# Fitting a nanobody to Immunity protein 51

This site on Immunity protein 51, from Actinomycetes, mixes oily and charged side chains across a largely helical surface. A binder must cover the oily parts without stripping water from charges it cannot pair.

Every structure and binding outcome here is computed, not measured.

Target: MTLTLNDFDGEHSLTLAAGDLAADAAVVAAGHESNGYFWEGLVQFARPDLAEHLDFDSEGGMFCALGSLSDLTQLKAALEPVISHSSTVREIVARAETAGFEFDD

Starting nanobody: DVQLVESGGGLVQAGGSLRLSCAASGFTLSDYDMYWGRQAPGKGREWVSGIHIDVPAAAYAKSVKGRFTISRDNAKNTLYLQMNNLKPEDTALYYCARLDEEDGPRAYWGQGTQVTVSS

Co-folded model of the target and the binder:
Amino acid sequence: MTLTLNDFDGEHSLTLAAGDLAADAAVVAAGHESNGYFWEGLVQFARPDLAEHLDFDSEGGMFCALGSLSDLTQLKAALEPVISHSSTVREIVARAETAGFEFDD
Amino acid sequence: DVQLVESGGGLVQAGGSLRLSCAASGFTLSDYDMYWGRQAPGKGREWVSGIHIDVPAAAYAKSVKGRFTISRDNAKNTLYLQMNNLKPEDTALYYCARLDEEDGPRAYWGQGTQVTVSS
């Protein structure tokens, strides 16, 4: 239901299934869809320091980041408060929209 | 008096490069989130690249990542955008902006500098 660290033969990923988050209502209220592309865009806008070390393989139903376990653990810690608190995601989206950032949702 | 003045635009062939400058006055550039945006004729504003004060790496729109580099020179109070491998779809008015957080997010931006990329 939440952020999941995966290990498949030493290949690590962090996945987030869209659509069941506490933050979903705030995302929808801001005029976006809470899908894998939205969350990928949020990470790239807000935490480019983490994103630059990762590859993304997200789709409409799922956010997916690929990289080292260390980098993905840091990303998980950074995303946990965002997906758990609608006020946090609302603030990030407001900054992104003011800057003209376009989510691919 | 807060002022942002962009320069360095012009006409360039596809595949070429330009470096844009944004001279800031009336505030210390390193105290604010700063970004470059662009606006093509008949289109809305598009965010291109940004630097956040608390994040040690720059963010880029997917359409420019790997081609554009944002940087700043705090001694000159100036933000830069290095644009390489330019494409006709990069043609736009480019502006820099300061993101203010007081009383909710709002942007203060300059008048812009025109970039035109011919094929």

Numbering runs sequentially along each chain, not by an antibody scheme. Each trial mutates the parent, the best nanobody so far.

## Val55 to Thr, Asp103 to Lys

Problem: Do these mutations make the binder less effective?

Solution: Yes, far less, by prediction. In the parent, CDR2's Val55 rests against target Pro48 and Asp49, while CDR3's Asp103 has no steady partner. Threonine's hydroxyl may suit the proline poorly, but the variant cannot be placed reliably.

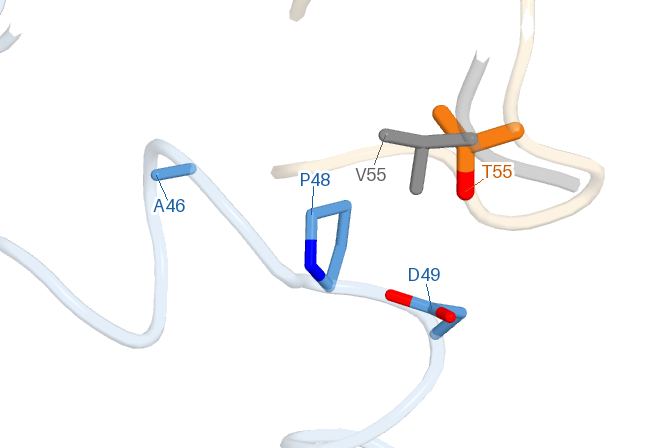
Val55 to Thr overlaid on the parent's pose, with the old side chain gray, the new orange, and target Ala46, Pro48 and Asp49 blue. Throughout, dashed lines are the polar contacts of just the one model drawn; the description keeps to bonds found in a majority of the models.

## Val55 to Ile, Pro105 to Tyr

Problem: Is this variant an upgrade or a downgrade?

Solution: A predicted downgrade. CDR3's Pro105 lies against target Ala94, Arg95 and Thr98. Both mutations enlarge contacting residues, so crowding is plausible, though no dependable pose confirms it.

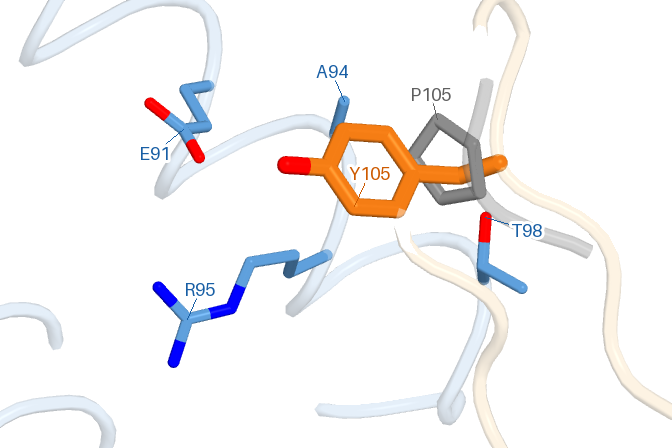
Pro105 to Tyr beside target Glu91, Ala94, Arg95 and Thr98.

## Ala58 to Val, Arg106 to Asp

Problem: How does this pair stack up against the parent?

Solution: Far behind in computed binding. Ala58 (CDR2) only grazes target Pro48, and Arg106 (CDR3) only brushes target Thr98. The variant's position is uncertain, and such light contacts do not explain the loss.

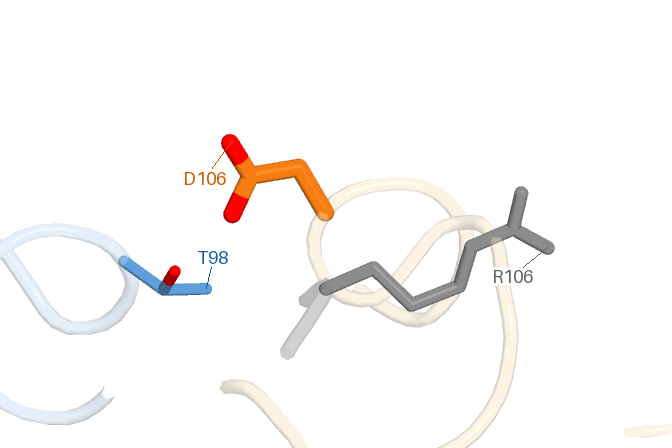
Arg106 to Asp overlaid on the parent's pose, near target Thr98.

## Leu99 to His, Arg106 to Lys

Problem: Does this CDR3 variant bind more tightly or more loosely?

Solution: More loosely, the prediction says, with no clear pose. Leu99 leans on target Arg95 and Thr98. Polar histidine may cover their carbon atoms less well, though Lys106 could contribute too.

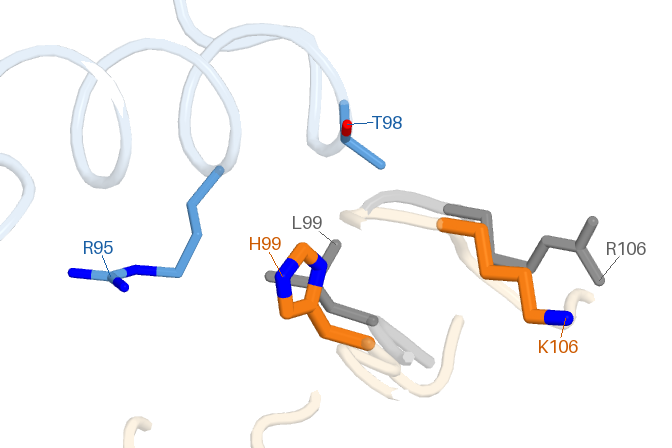
Leu99 to His and Arg106 to Lys near target Arg95 and Thr98.

## Ala57 to Leu, Pro105 to Asp

Problem: Does the binder hold on as well as before?

Solution: No, its modelled grip is much weaker, and its placement unresolved. Leucine may overfill the space where CDR2's Ala57 meets target Pro48 and Asp49, while aspartate puts charge where the proline ring meets a helix.

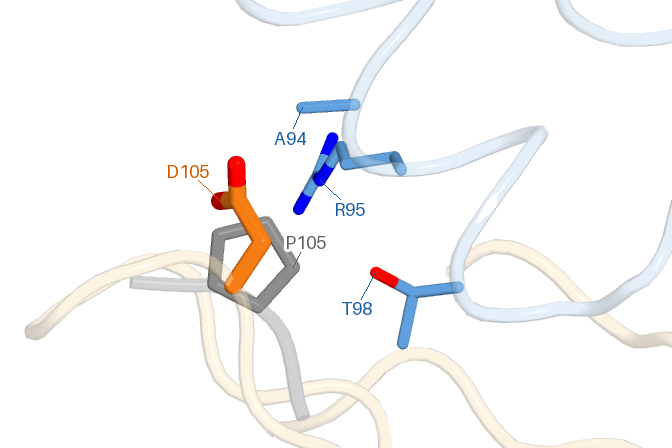
Pro105 to Asp beside target Ala94, Arg95 and Thr98.

## His52 to Gln, Pro56 to Ser

Problem: Is this CDR2 variant worth synthesizing for tighter binding?

Solution: No, it is expected to bind worse. His52 touches target Phe45 and hydrogen-bonds to its backbone, and Pro56 contacts target Asp49. Serine may loosen the loop, but there is no trustworthy pose to check.

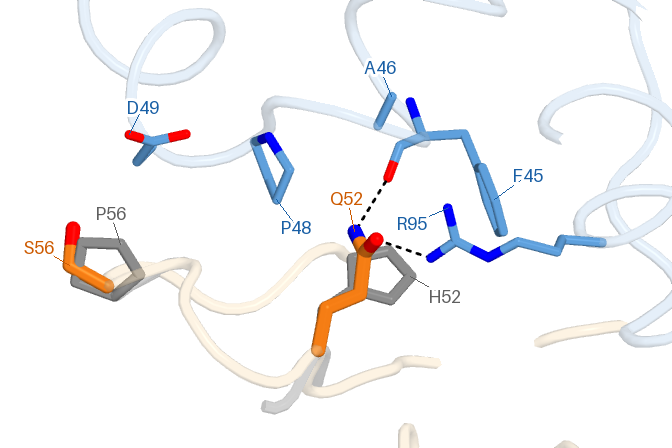
His52 to Gln and Pro56 to Ser near target Phe45, Ala46, Pro48 and Asp49.

## His52 to Gln, Leu99 to Phe

Problem: Do these mutations make the binder less effective?

Solution: No, it is predicted to be far more effective, and becomes the parent. Gln52's flexible amide hydrogen-bonds to the backbones of both target Phe45 and Ala46. Phe99 offers target Arg95 and Thr98 a broader face than leucine.

Backbone hydrogen bonds also appear from binder Trp47 to target Ala99 and from binder Pro105 to target Thr98, while binder Glu101 leaves target Arg95. Neither mutation can take sole credit.

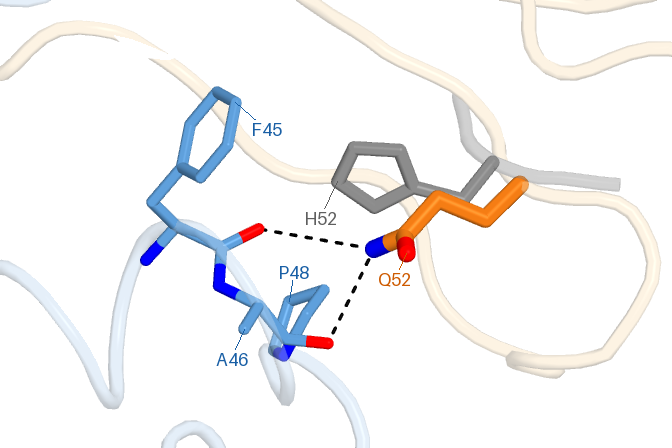
His52 to Gln beside target Phe45, Ala46 and Pro48.

## Glu101 to Ser, Asp103 to Lys

Problem: Is this CDR3 pair an upgrade or a downgrade?

Solution: A large computed downgrade. Position 101 has no stable partner either way. Lys103 removes a like-charge pairing with target Glu91, but only skims it and target Arg95. Binder Trp47 loses its bond to target Ala99, which may matter more.

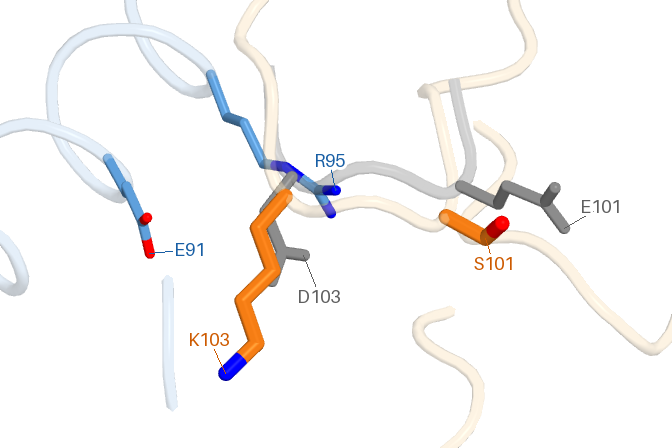
Glu101 to Ser and Asp103 to Lys near target Glu91 and Arg95.

## Phe99 to Leu, Asp103 to Phe

Problem: How does this variant compare with the parent?

Solution: Far behind in predicted binding. Leu99 still meets target Arg95 and Thr98, and Phe103 finds no lasting partner. Binder Glu101 gains a salt bridge to target Arg95, and binder Tyr35 a hydrogen bond to target Thr98. However, both recently gained backbone bonds of binder Trp47 and Pro105 vanish, apparently a poor trade.

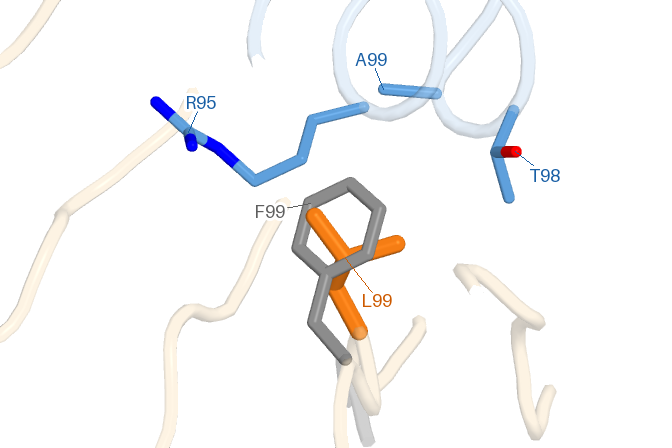
Phe99 to Leu beside target Arg95, Thr98 and Ala99.

## Val55 to Thr, Asp103 to Lys, on the current parent

Problem: Does this pair now tighten or loosen binding?

Solution: It greatly loosens modelled binding, again without a settled pose. Any relief of repulsion at target Glu91 seems insufficient, perhaps because threonine brings polarity against target Pro48.

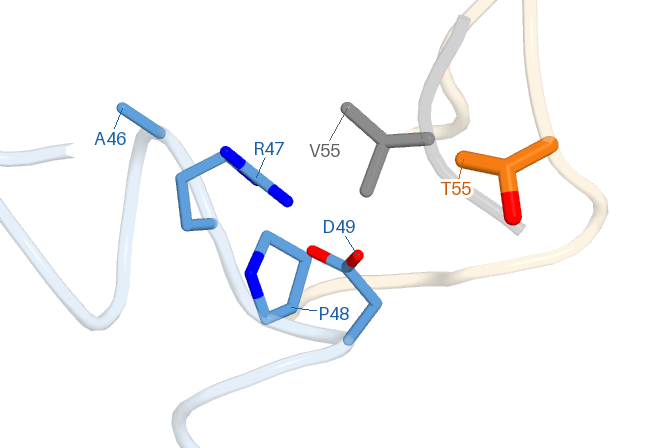
Val55 to Thr overlaid on the parent's pose, near target Pro48 and Asp49.

## Asp33 to Tyr, Phe99 to Met

Problem: Does this variant hold on as well as the parent?

Solution: No, less well by prediction. CDR1's position 33 trades a salt bridge with target Arg95 for contact with target Phe45. Met99 keeps phenylalanine's partners and adds target Ala99, but binder Trp47 loses its bond to that alanine. Either loss could be responsible.

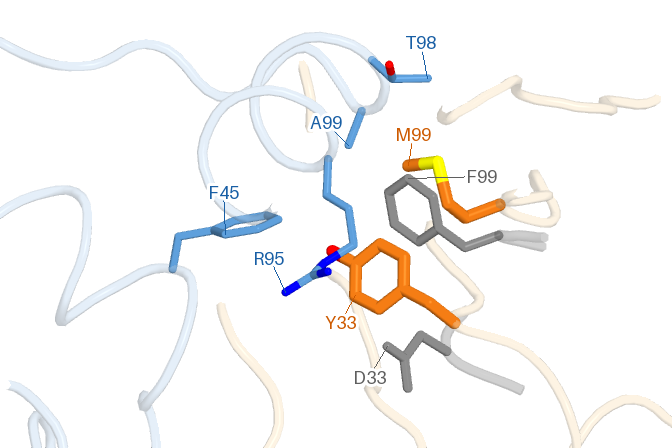
Asp33 to Tyr and Phe99 to Met near target Phe45, Arg95, Thr98 and Ala99.

## Asp33 to Gln, Ala59 to Leu

Problem: Is this one worth making for tighter binding?

Solution: No, expect much weaker binding. Neutral glutamine cannot keep the salt bridge, and leucine may crowd target Pro48, which CDR2's Ala59 already touches. Without a reliable pose, both explanations remain tentative.

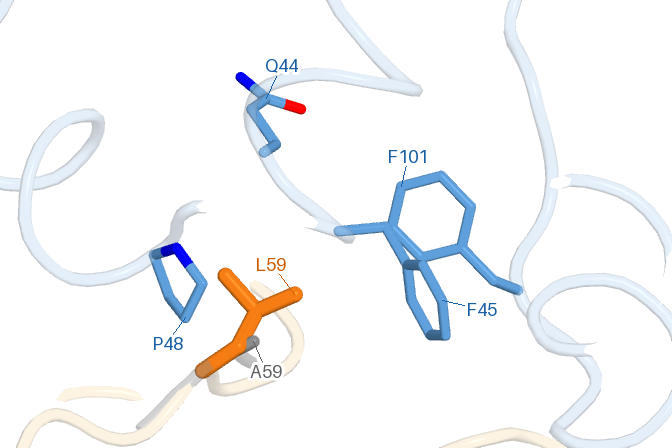
Ala59 to Leu beside target Gln44, Phe45, Pro48 and Phe101.

## Gln52 to Val, Gly104 to Trp

Problem: Do these mutations weaken the binder?

Solution: Yes, computed binding falls sharply, and no convincing pose emerges. Valine cannot make glutamine's side-chain hydrogen bonds. CDR3's Gly104 bonds to target Arg95 through its backbone, an approach that bulky tryptophan may block.

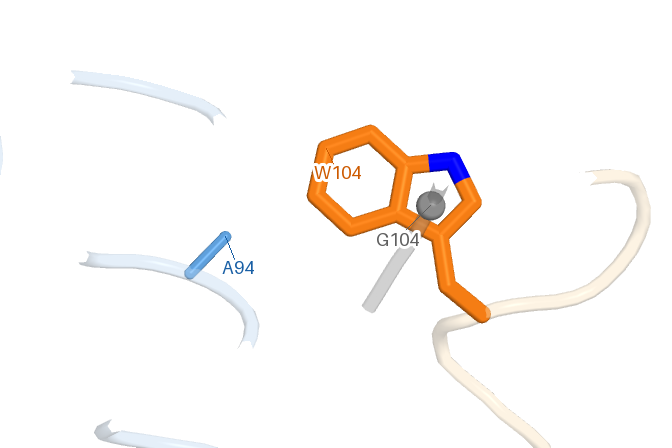
Gly104 to Trp overlaid on the parent's pose, near target Ala94.

## Ala59 to Gly, Asp103 to Lys

Problem: Is this variant an upgrade or a downgrade?

Solution: A predicted upgrade, and both mutations carry forward. Without alanine's methyl, Gly59 only grazes target Pro48, possibly easing a tight fit. Lys103 replaces a negative charge near target Glu91 and lightly touches it and target Arg95. Lysine also appears in earlier losing variants, so any benefit seems to depend on context.

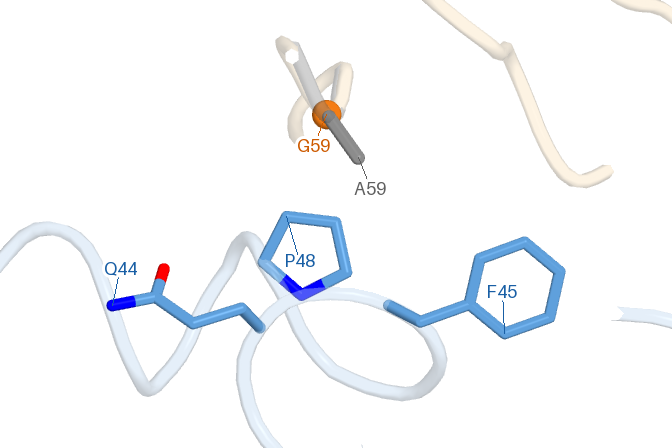
Ala59 to Gly beside target Gln44, Phe45 and Pro48.

## Glu101 to Ser, Pro105 to Leu

Problem: How does this pair stack up against the parent?

Solution: Behind it in modelled binding. Ser101 just brushes target Arg95. Leu105 keeps contact with target Ala94 but loses the backbone bond to target Thr98, and binder Gly104 loses its bond to Arg95. Proline may hold this loop in shape.

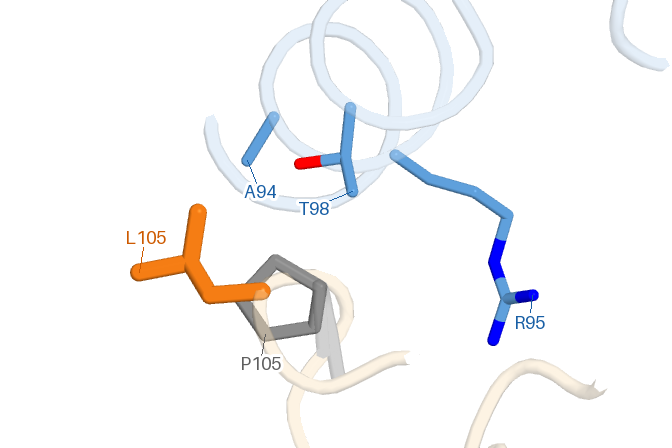
Pro105 to Leu beside target Ala94, Arg95 and Thr98.

## Gly59 to Ala, Glu102 to Asp

Problem: Does this variant bind more tightly or more loosely?

Solution: Far more loosely, by prediction. Ala59 again presses on target Pro48, while CDR3's position 102, previously without a steady partner, grazes target Arg95. This fits a preference for glycine at 59, though the contacts hardly explain so large a drop.

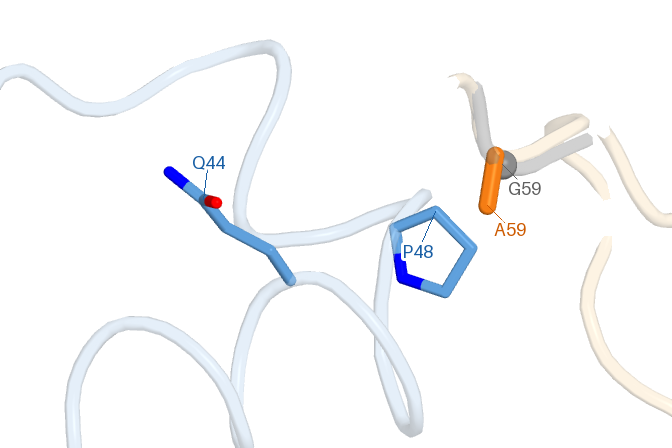
Gly59 to Ala beside target Gln44 and Pro48.

## What this target wants

The best design carries His52 to Gln, Ala59 to Gly, Leu99 to Phe and Asp103 to Lys. Its predicted binding is far better than the starting nanobody's, though its interface is modelled with only moderate confidence.

Final nanobody: DVQLVESGGGLVQAGGSLRLSCAASGFTLSDYDMYWGRQAPGKGREWVSGIQIDVPAAGYAKSVKGRFTISRDNAKNTLYLQMNNLKPEDTALYYCARFDEEKGPRAYWGQGTQVTVSS

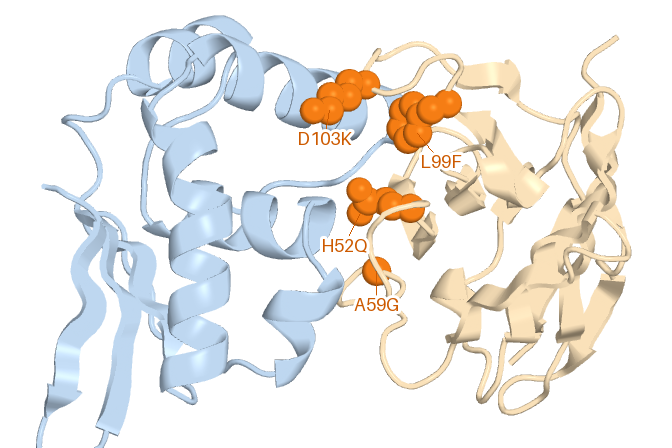
The final complex, target pale blue and binder pale orange, with side chains that differ from the start as orange spheres.

The predictions favor hydrogen bonds to the target's backbone, supported by ring contacts. Binder Gln52 supplies an amide for target Phe45 and Ala46. Framework Trp47 covers target Phe45 and Ala99 through Phe101, bonding to Ala99 and Gly100. Target Arg95 and Thr98 are held by the binder's aromatic Phe99, acidic Asp33 and compact Gly104 and Pro105. Binder Lys62 pairs with target Asp104.

Around target Pro48 and Asp49, the favored binder residues are small and nonpolar: Val55, Pro56, Ala57 and Gly59. Lys103 near target Glu91 features in a gain only alongside Gly59.

Because mutations come in pairs, each preference is an inference. Still, the predictions argue against adding bulk at binder positions 57, 59 or 104, replacing Val55, Pro105 or Asp33, and trading backbone hydrogen bonds for extra side-chain contacts.